The target was a bacterial SufE family protein.

Target sequence: MTIAEKKQALLAQLSAIKNSQERFAHLISLARQQPPLEPEFKTDAYRVEGCLAKLWFVATFRDGRCYFRTDSDSAIVKSVAALLADFYSGQTPKEILTTDPSFLETVGISQHLTQNRRNSLGKVWEKIRAFAGAHADPEHAGT

Starting minibinder sequence: PSPEEREVRRQIASTKEDIAEAARLLGLILGTGSNDFQTVKSARTVRDALRDTIIRLAEKLAERERVLAQ

All structures and outcomes described here are computational predictions, and none was measured in the laboratory.

## Mutant 1: positions 7, 18 and 49

The predicted grip of p.Glu7Asp + p.Asp18Arg + p.Ala49Glu on the target loosened, so the starting design remained the incumbent, the best so far. In it, binder Glu7 and Asp18 formed salt bridges with target Lys54 and Arg117, respectively, and the Ala49 backbone hydrogen-bonded to target Arg32. The mutant could not be placed reliably. Arginine at 18 might repel Arg117, but no mutation was isolated.

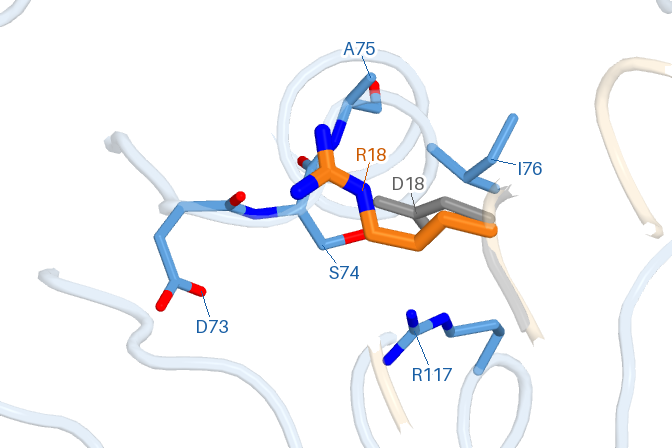
Binder p.Asp18Arg, laid onto the earlier pose near target Ser74 and Arg117, with the old side chain gray, the new one orange and target residues blue. Dashes in these pictures mark polar contacts in a single prediction; a bond that most other predictions lack is treated as absent in the text.

## Mutant 2: positions 17, 46 and 60

Introduced into the incumbent, p.Glu17Arg + p.Val46Thr + p.Lys60Met produced a predicted loss in binding. Binder Glu17 had hydrogen-bonded to target Thr114 and Asn116, Val46 had rested against target Ala25 and Ser29, and Lys60 had grazed target Asp73. Reversing a charge or making a packed side chain polar could each be costly, but the uncertain pose left the cause open.

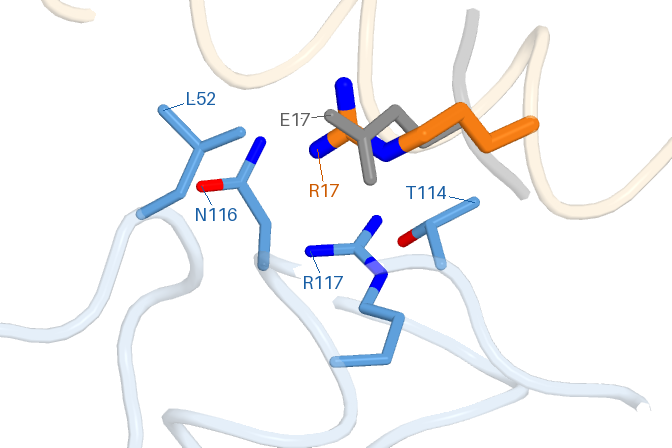
Binder p.Glu17Arg, laid onto the earlier pose near target Thr114, Asn116 and Arg117.

## Mutant 3: position 18

Between the incumbent and p.Asp18Trp, the better predicted binder was the incumbent. Besides pairing with target Arg117, Asp18 on binder helix 1 hydrogen-bonded to target Ser74 and the Ala75 backbone. Bulky, uncharged tryptophan probably could not replace that network, and no dependable pose emerged.

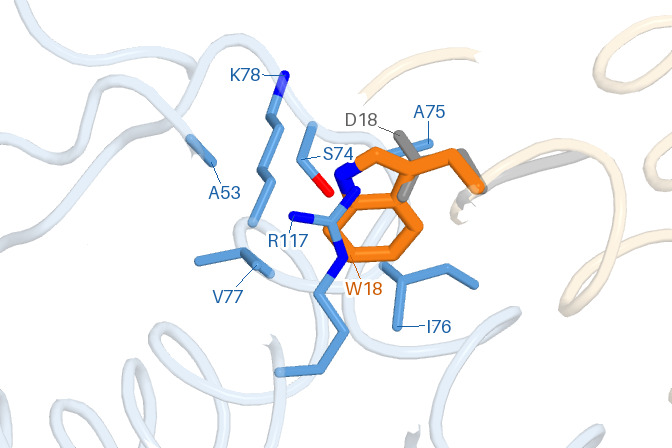
Binder p.Asp18Trp, laid onto the earlier pose near target Ser74, Ala75, Ile76 and Arg117.

## Mutant 4: position 21

The modelled grip of p.Glu21Ile tightened greatly, making it the incumbent. On binder helix 1, Glu21 had hydrogen-bonded to target Thr114 and formed a salt bridge with Arg117. Isoleucine gave these up but kept the packing against target Ile76 and Thr114, suggesting that burying a carboxylate here had cost more than its bonds repaid. Elsewhere, binder Ile29 met target Gln21 and Glu22, while target Arg32 traded a hydrogen bond with binder Thr53 for a salt bridge with Asp52.

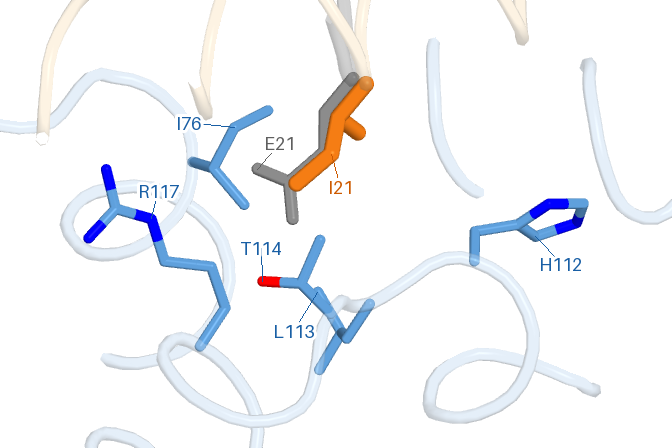
Binder p.Glu21Ile beside target Ile76, Thr114 and Arg117.

## Mutant 5: positions 10, 28 and 29

Adding p.Arg10Gln + p.Leu28Thr + p.Ile29Val caused a large loss in predicted binding. On binder helix 1, Gln10 kept arginine's contacts with target Leu52 and escaped the positive charges of Arg47 and Lys54, but lost a salt bridge to Asp73. Binder Thr28 added a hydrogen bond to target Gln21, whereas Val29 lost isoleucine's packing on Gln21 and Glu22. Thinner packing may have mattered, though the effects could not be separated.

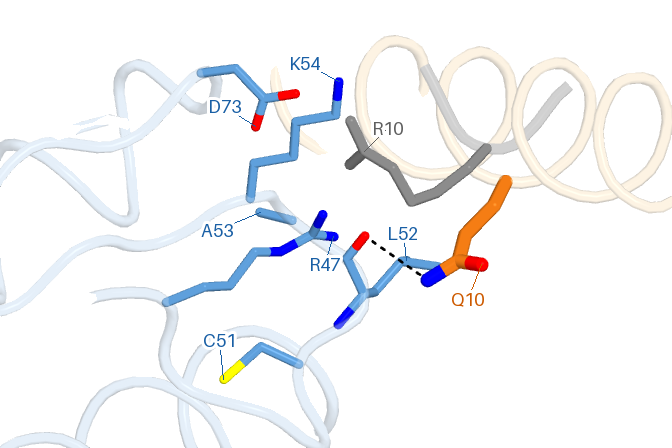
Binder p.Arg10Gln beside target Arg47, Leu52, Lys54 and Asp73.

## Mutant 6: position 21

Of the incumbent and p.Ile21Gln, the incumbent was by far the better predicted binder. Binder Ile21 had nestled against target Ile76 and Thr114; with glutamine, the placement became unreliable. Since both glutamate and glutamine fared worse than isoleucine, the site appeared to want a hydrophobic side chain, beyond mere removal of charge.

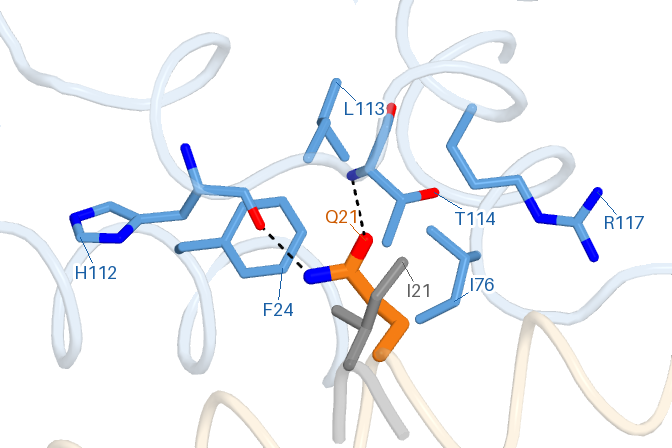
Binder p.Ile21Gln beside target Phe24, Ile76 and Thr114.

## Mutant 7: position 18

The computed hold of p.Asp18Leu loosened sharply, and its pose was uncertain. Leucine is much closer to aspartate in size than tryptophan is, but cannot bond with target Ser74, Ala75 or Arg117. Missing polar interactions, more than bulk alone, therefore seemed the common problem at binder position 18.

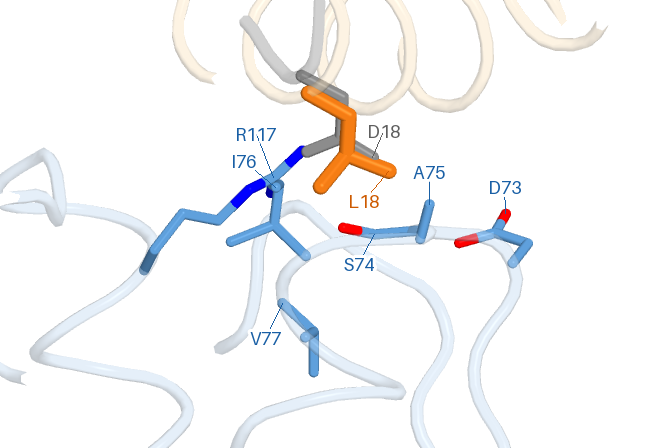
Binder p.Asp18Leu, laid onto the earlier pose near target Ser74, Ala75, Ile76 and Arg117.

## Mutant 8: position 36

Placed in the incumbent, p.Asp36Ser brought a large predicted gain in binding and was carried forward. Asp36, in the loop between the binder's helices, had no stable contact. Serine lay against target Ile17 and Lys18 and hydrogen-bonded to the Lys18 backbone, Asn19 and Glu22. Removing a negative charge near Glu22 plausibly let the loop approach. Binder Phe37 also reached target Ile17 and His26, and Thr53 regained its bond to target Arg32.

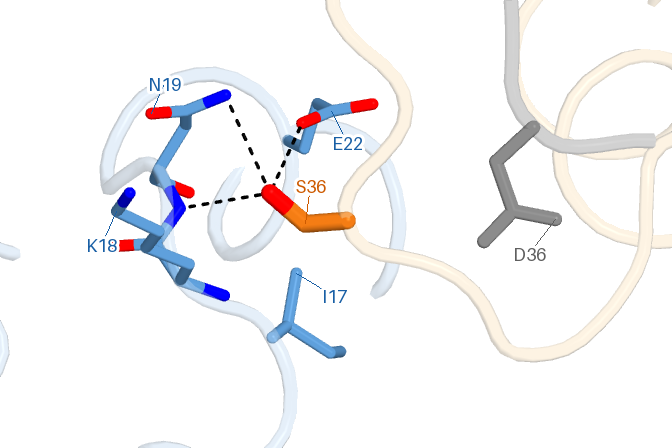
Binder p.Asp36Ser beside target Ile17, Lys18, Asn19 and Glu22, with the old binder laid onto the new pose.

## Mutant 9: positions 22, 53 and 68

Compared with p.Ala22Leu + p.Thr53Ser + p.Leu68Ile, the incumbent was expected to bind far better. Binder Leu22 made a new contact with target Ile76, Ser53 lost threonine's hydrogen bond to target Arg32, and position 68 stayed clear of the target. Binder Ser36 also lost part of its hold on target Ile17, Lys18 and Asn19. This mutant alone could not apportion the loss.

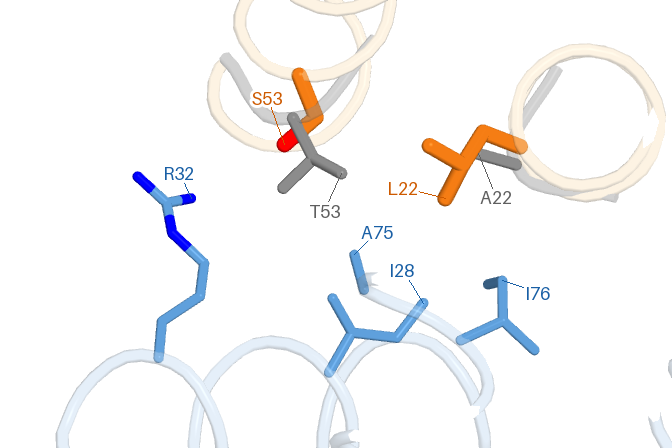
Binder p.Thr53Ser and p.Ala22Leu with target Ile28, Arg32, Ala75 and Ile76.

## Mutant 10: positions 34, 35 and 50

The predicted grip of p.Ser34Thr + p.Asn35Pro + p.Leu50Val neither tightened nor loosened appreciably, and the incumbent stayed. Both binder loop positions were marginal to the interface before and after, while Val50 on helix 2 settled against target Ala25, which leucine had only brushed. Binder Thr32 gained a hydrogen bond to target Gln21, but Phe37 left target His26 and other packing lapsed. Gains and losses may have cancelled.

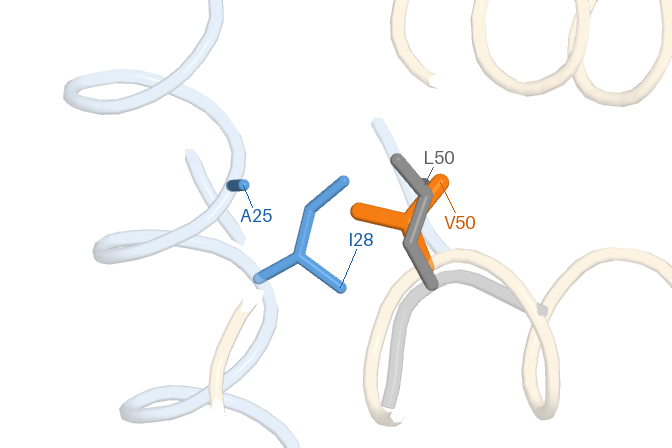
Binder p.Leu50Val beside target Ala25 and Ile28.

## Mutant 11: position 22

Introduced alone, p.Ala22Leu produced a large loss in modelled binding, enough to account for mutant 9. Alanine on binder helix 1 had no steady contact, and leucine reached target Ile76. However, binder Ser36, Phe37 and Asp52 lost contacts with target Ile17, His26 and Arg32, respectively. The extra bulk may have disturbed how the whole binder sat.

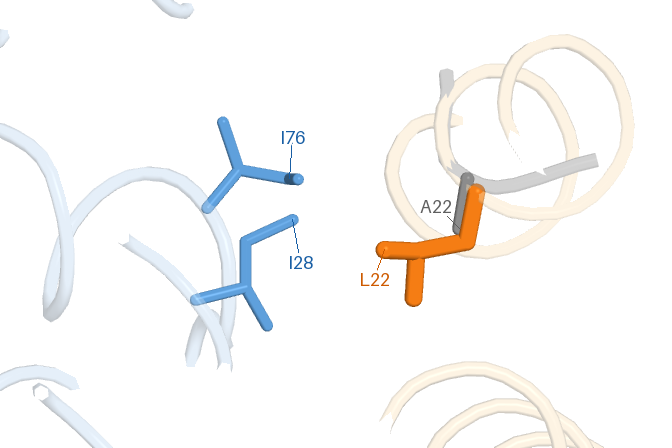
Binder p.Ala22Leu with target Ile28 and Ile76.

## Mutant 12: position 68

Of the incumbent and p.Leu68Ile, the better predicted binder was the incumbent. Neither side chain, near the end of binder helix 2, engaged the target, so contacts did not explain the loss.

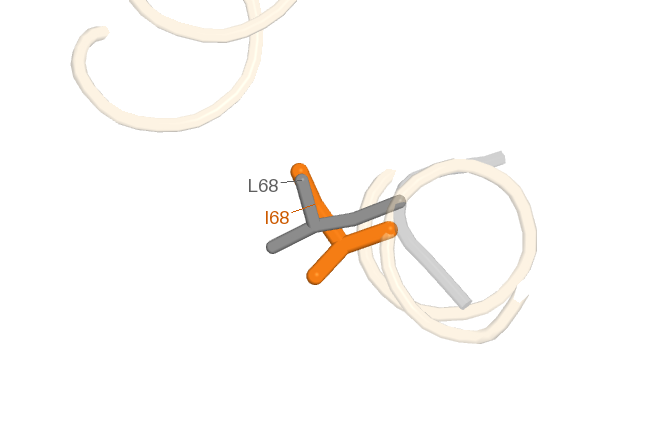
Binder p.Leu68Ile, with no target residue close enough to be drawn.

## Mutant 13: position 60

The computed grip of p.Lys60Met was essentially unchanged, and it was not retained. Lysine and methionine on binder helix 2 both only skimmed target Asp73. Binder Glu7 and Arg64 gained salt bridges with target Arg47 and Asp73, respectively, without net benefit. This hinted that the other mutations had caused the loss in mutant 2, though the background differed.

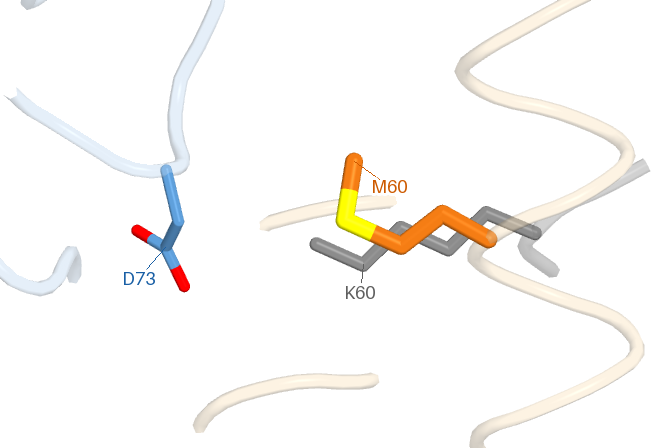
Binder p.Lys60Met beside target Asp73.

## Mutant 14: positions 53, 65 and 68

Added to the incumbent, p.Thr53Ser + p.Glu65Ala + p.Leu68Ile produced a predicted gain in binding, and all three were kept. None of the new residues on binder helix 2 steadily touched the target, and the hydrogen bond from position 53 to target Arg32 vanished. The pose shifted: binder Glu7 paired with target Arg47, Thr39 hydrogen-bonded to target Glu22, and Glu7 and Arg10 escaped like charges on the target. The benefit seemed indirect and could not be assigned to any one mutation, although p.Leu68Ile alone had been unfavorable.

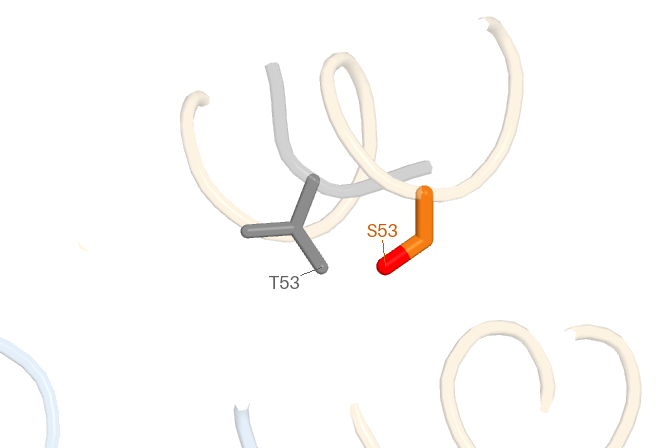
Binder p.Thr53Ser, with the old binder laid onto the new pose and no target residue close enough to be drawn.

## Mutant 15: position 14

Between p.Ser14Lys and the incumbent, the predictions strongly preferred the incumbent. Lysine on binder helix 1 kept the packing on target Leu52 and the backbone hydrogen bond to target Arg117, but lost serine's side-chain bond to that arginine. A long, positive side chain probably suited this spot poorly. Binder Glu17 gained a salt bridge to Arg117, while Glu7 lost its bridge to target Arg47.

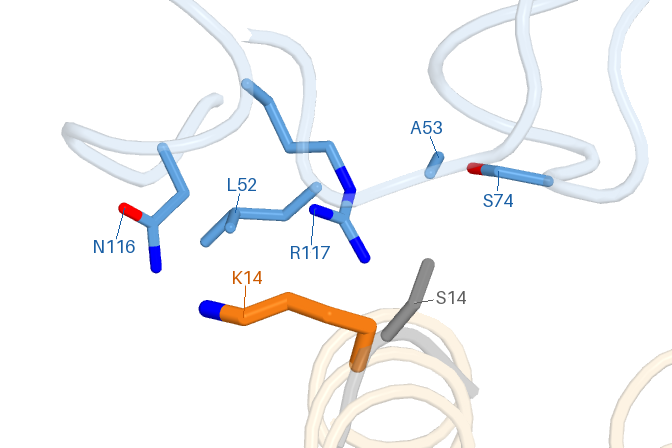
Binder p.Ser14Lys beside target Leu52, Asn116 and Arg117.

## Mutant 16: position 46

The predicted hold of p.Val46Lys loosened greatly. Valine on binder helix 2 had sat against target Ala25, whereas lysine found no stable partner. The pose shifted, costing binder Leu25 and Ile29 their packing on target His112 and Gln21, respectively. A compact nonpolar side chain apparently helped seat the binder.

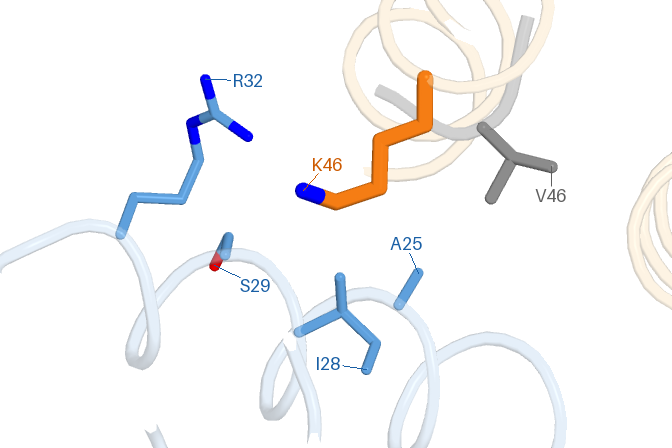
Binder p.Val46Lys beside target Ala25, Ile28, Ser29 and Arg32.

## What the target wants

The best design was mutant 14, carrying p.Glu21Ile + p.Asp36Ser + p.Thr53Ser + p.Glu65Ala + p.Leu68Ile. It had a confidently modelled interface and was predicted to bind far better than the start.

Final sequence: PSPEEREVRRQIASTKEDIAIAARLLGLILGTGSNSFQTVKSARTVRDALRDSIIRLAEKLAERARVIAQ

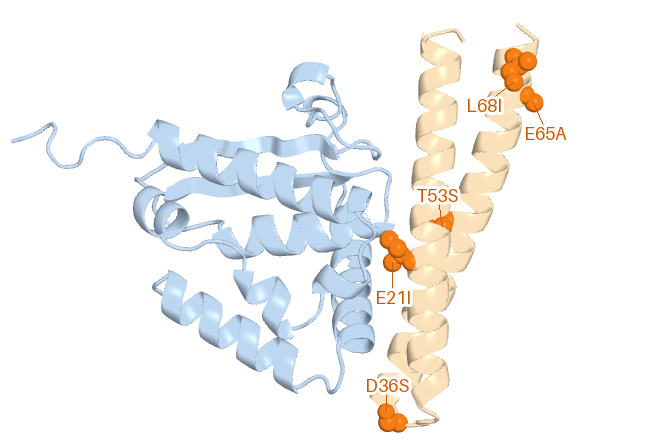
The final complex, with the target pale blue, the binder pale orange and side chains that differ from the start shown as orange spheres.

The predictions favored a binder helix 1 with polar and hydrophobic residues in specific places. Asp18 and small, polar Ser14 engaged target Arg117, with Asp18 also bonding to Ser74 and Ala75, while hydrophobic Ile21 covered target Ile76 and Thr114. Supporting contacts, not tested singly, came from binder Glu7 with target Arg47 and Lys54, Glu17 with target Thr114 and Asn116, and Leu25, Leu28 and Ile29 around target Gln21.

On binder helix 2, the predictions favored compact, nonpolar Val46 against target Ala25, accompanied by Thr39 at target Glu22 and Asp52 at target Arg32. In the binder loop they preferred serine to aspartate at 36, although its contacts were no longer among those of the final pose.

They argued against lysine at binder positions 14 and 46, hydrophobic replacements at 18, polar residues at 21 and added bulk at 22, where even a new contact came with weaker predicted binding.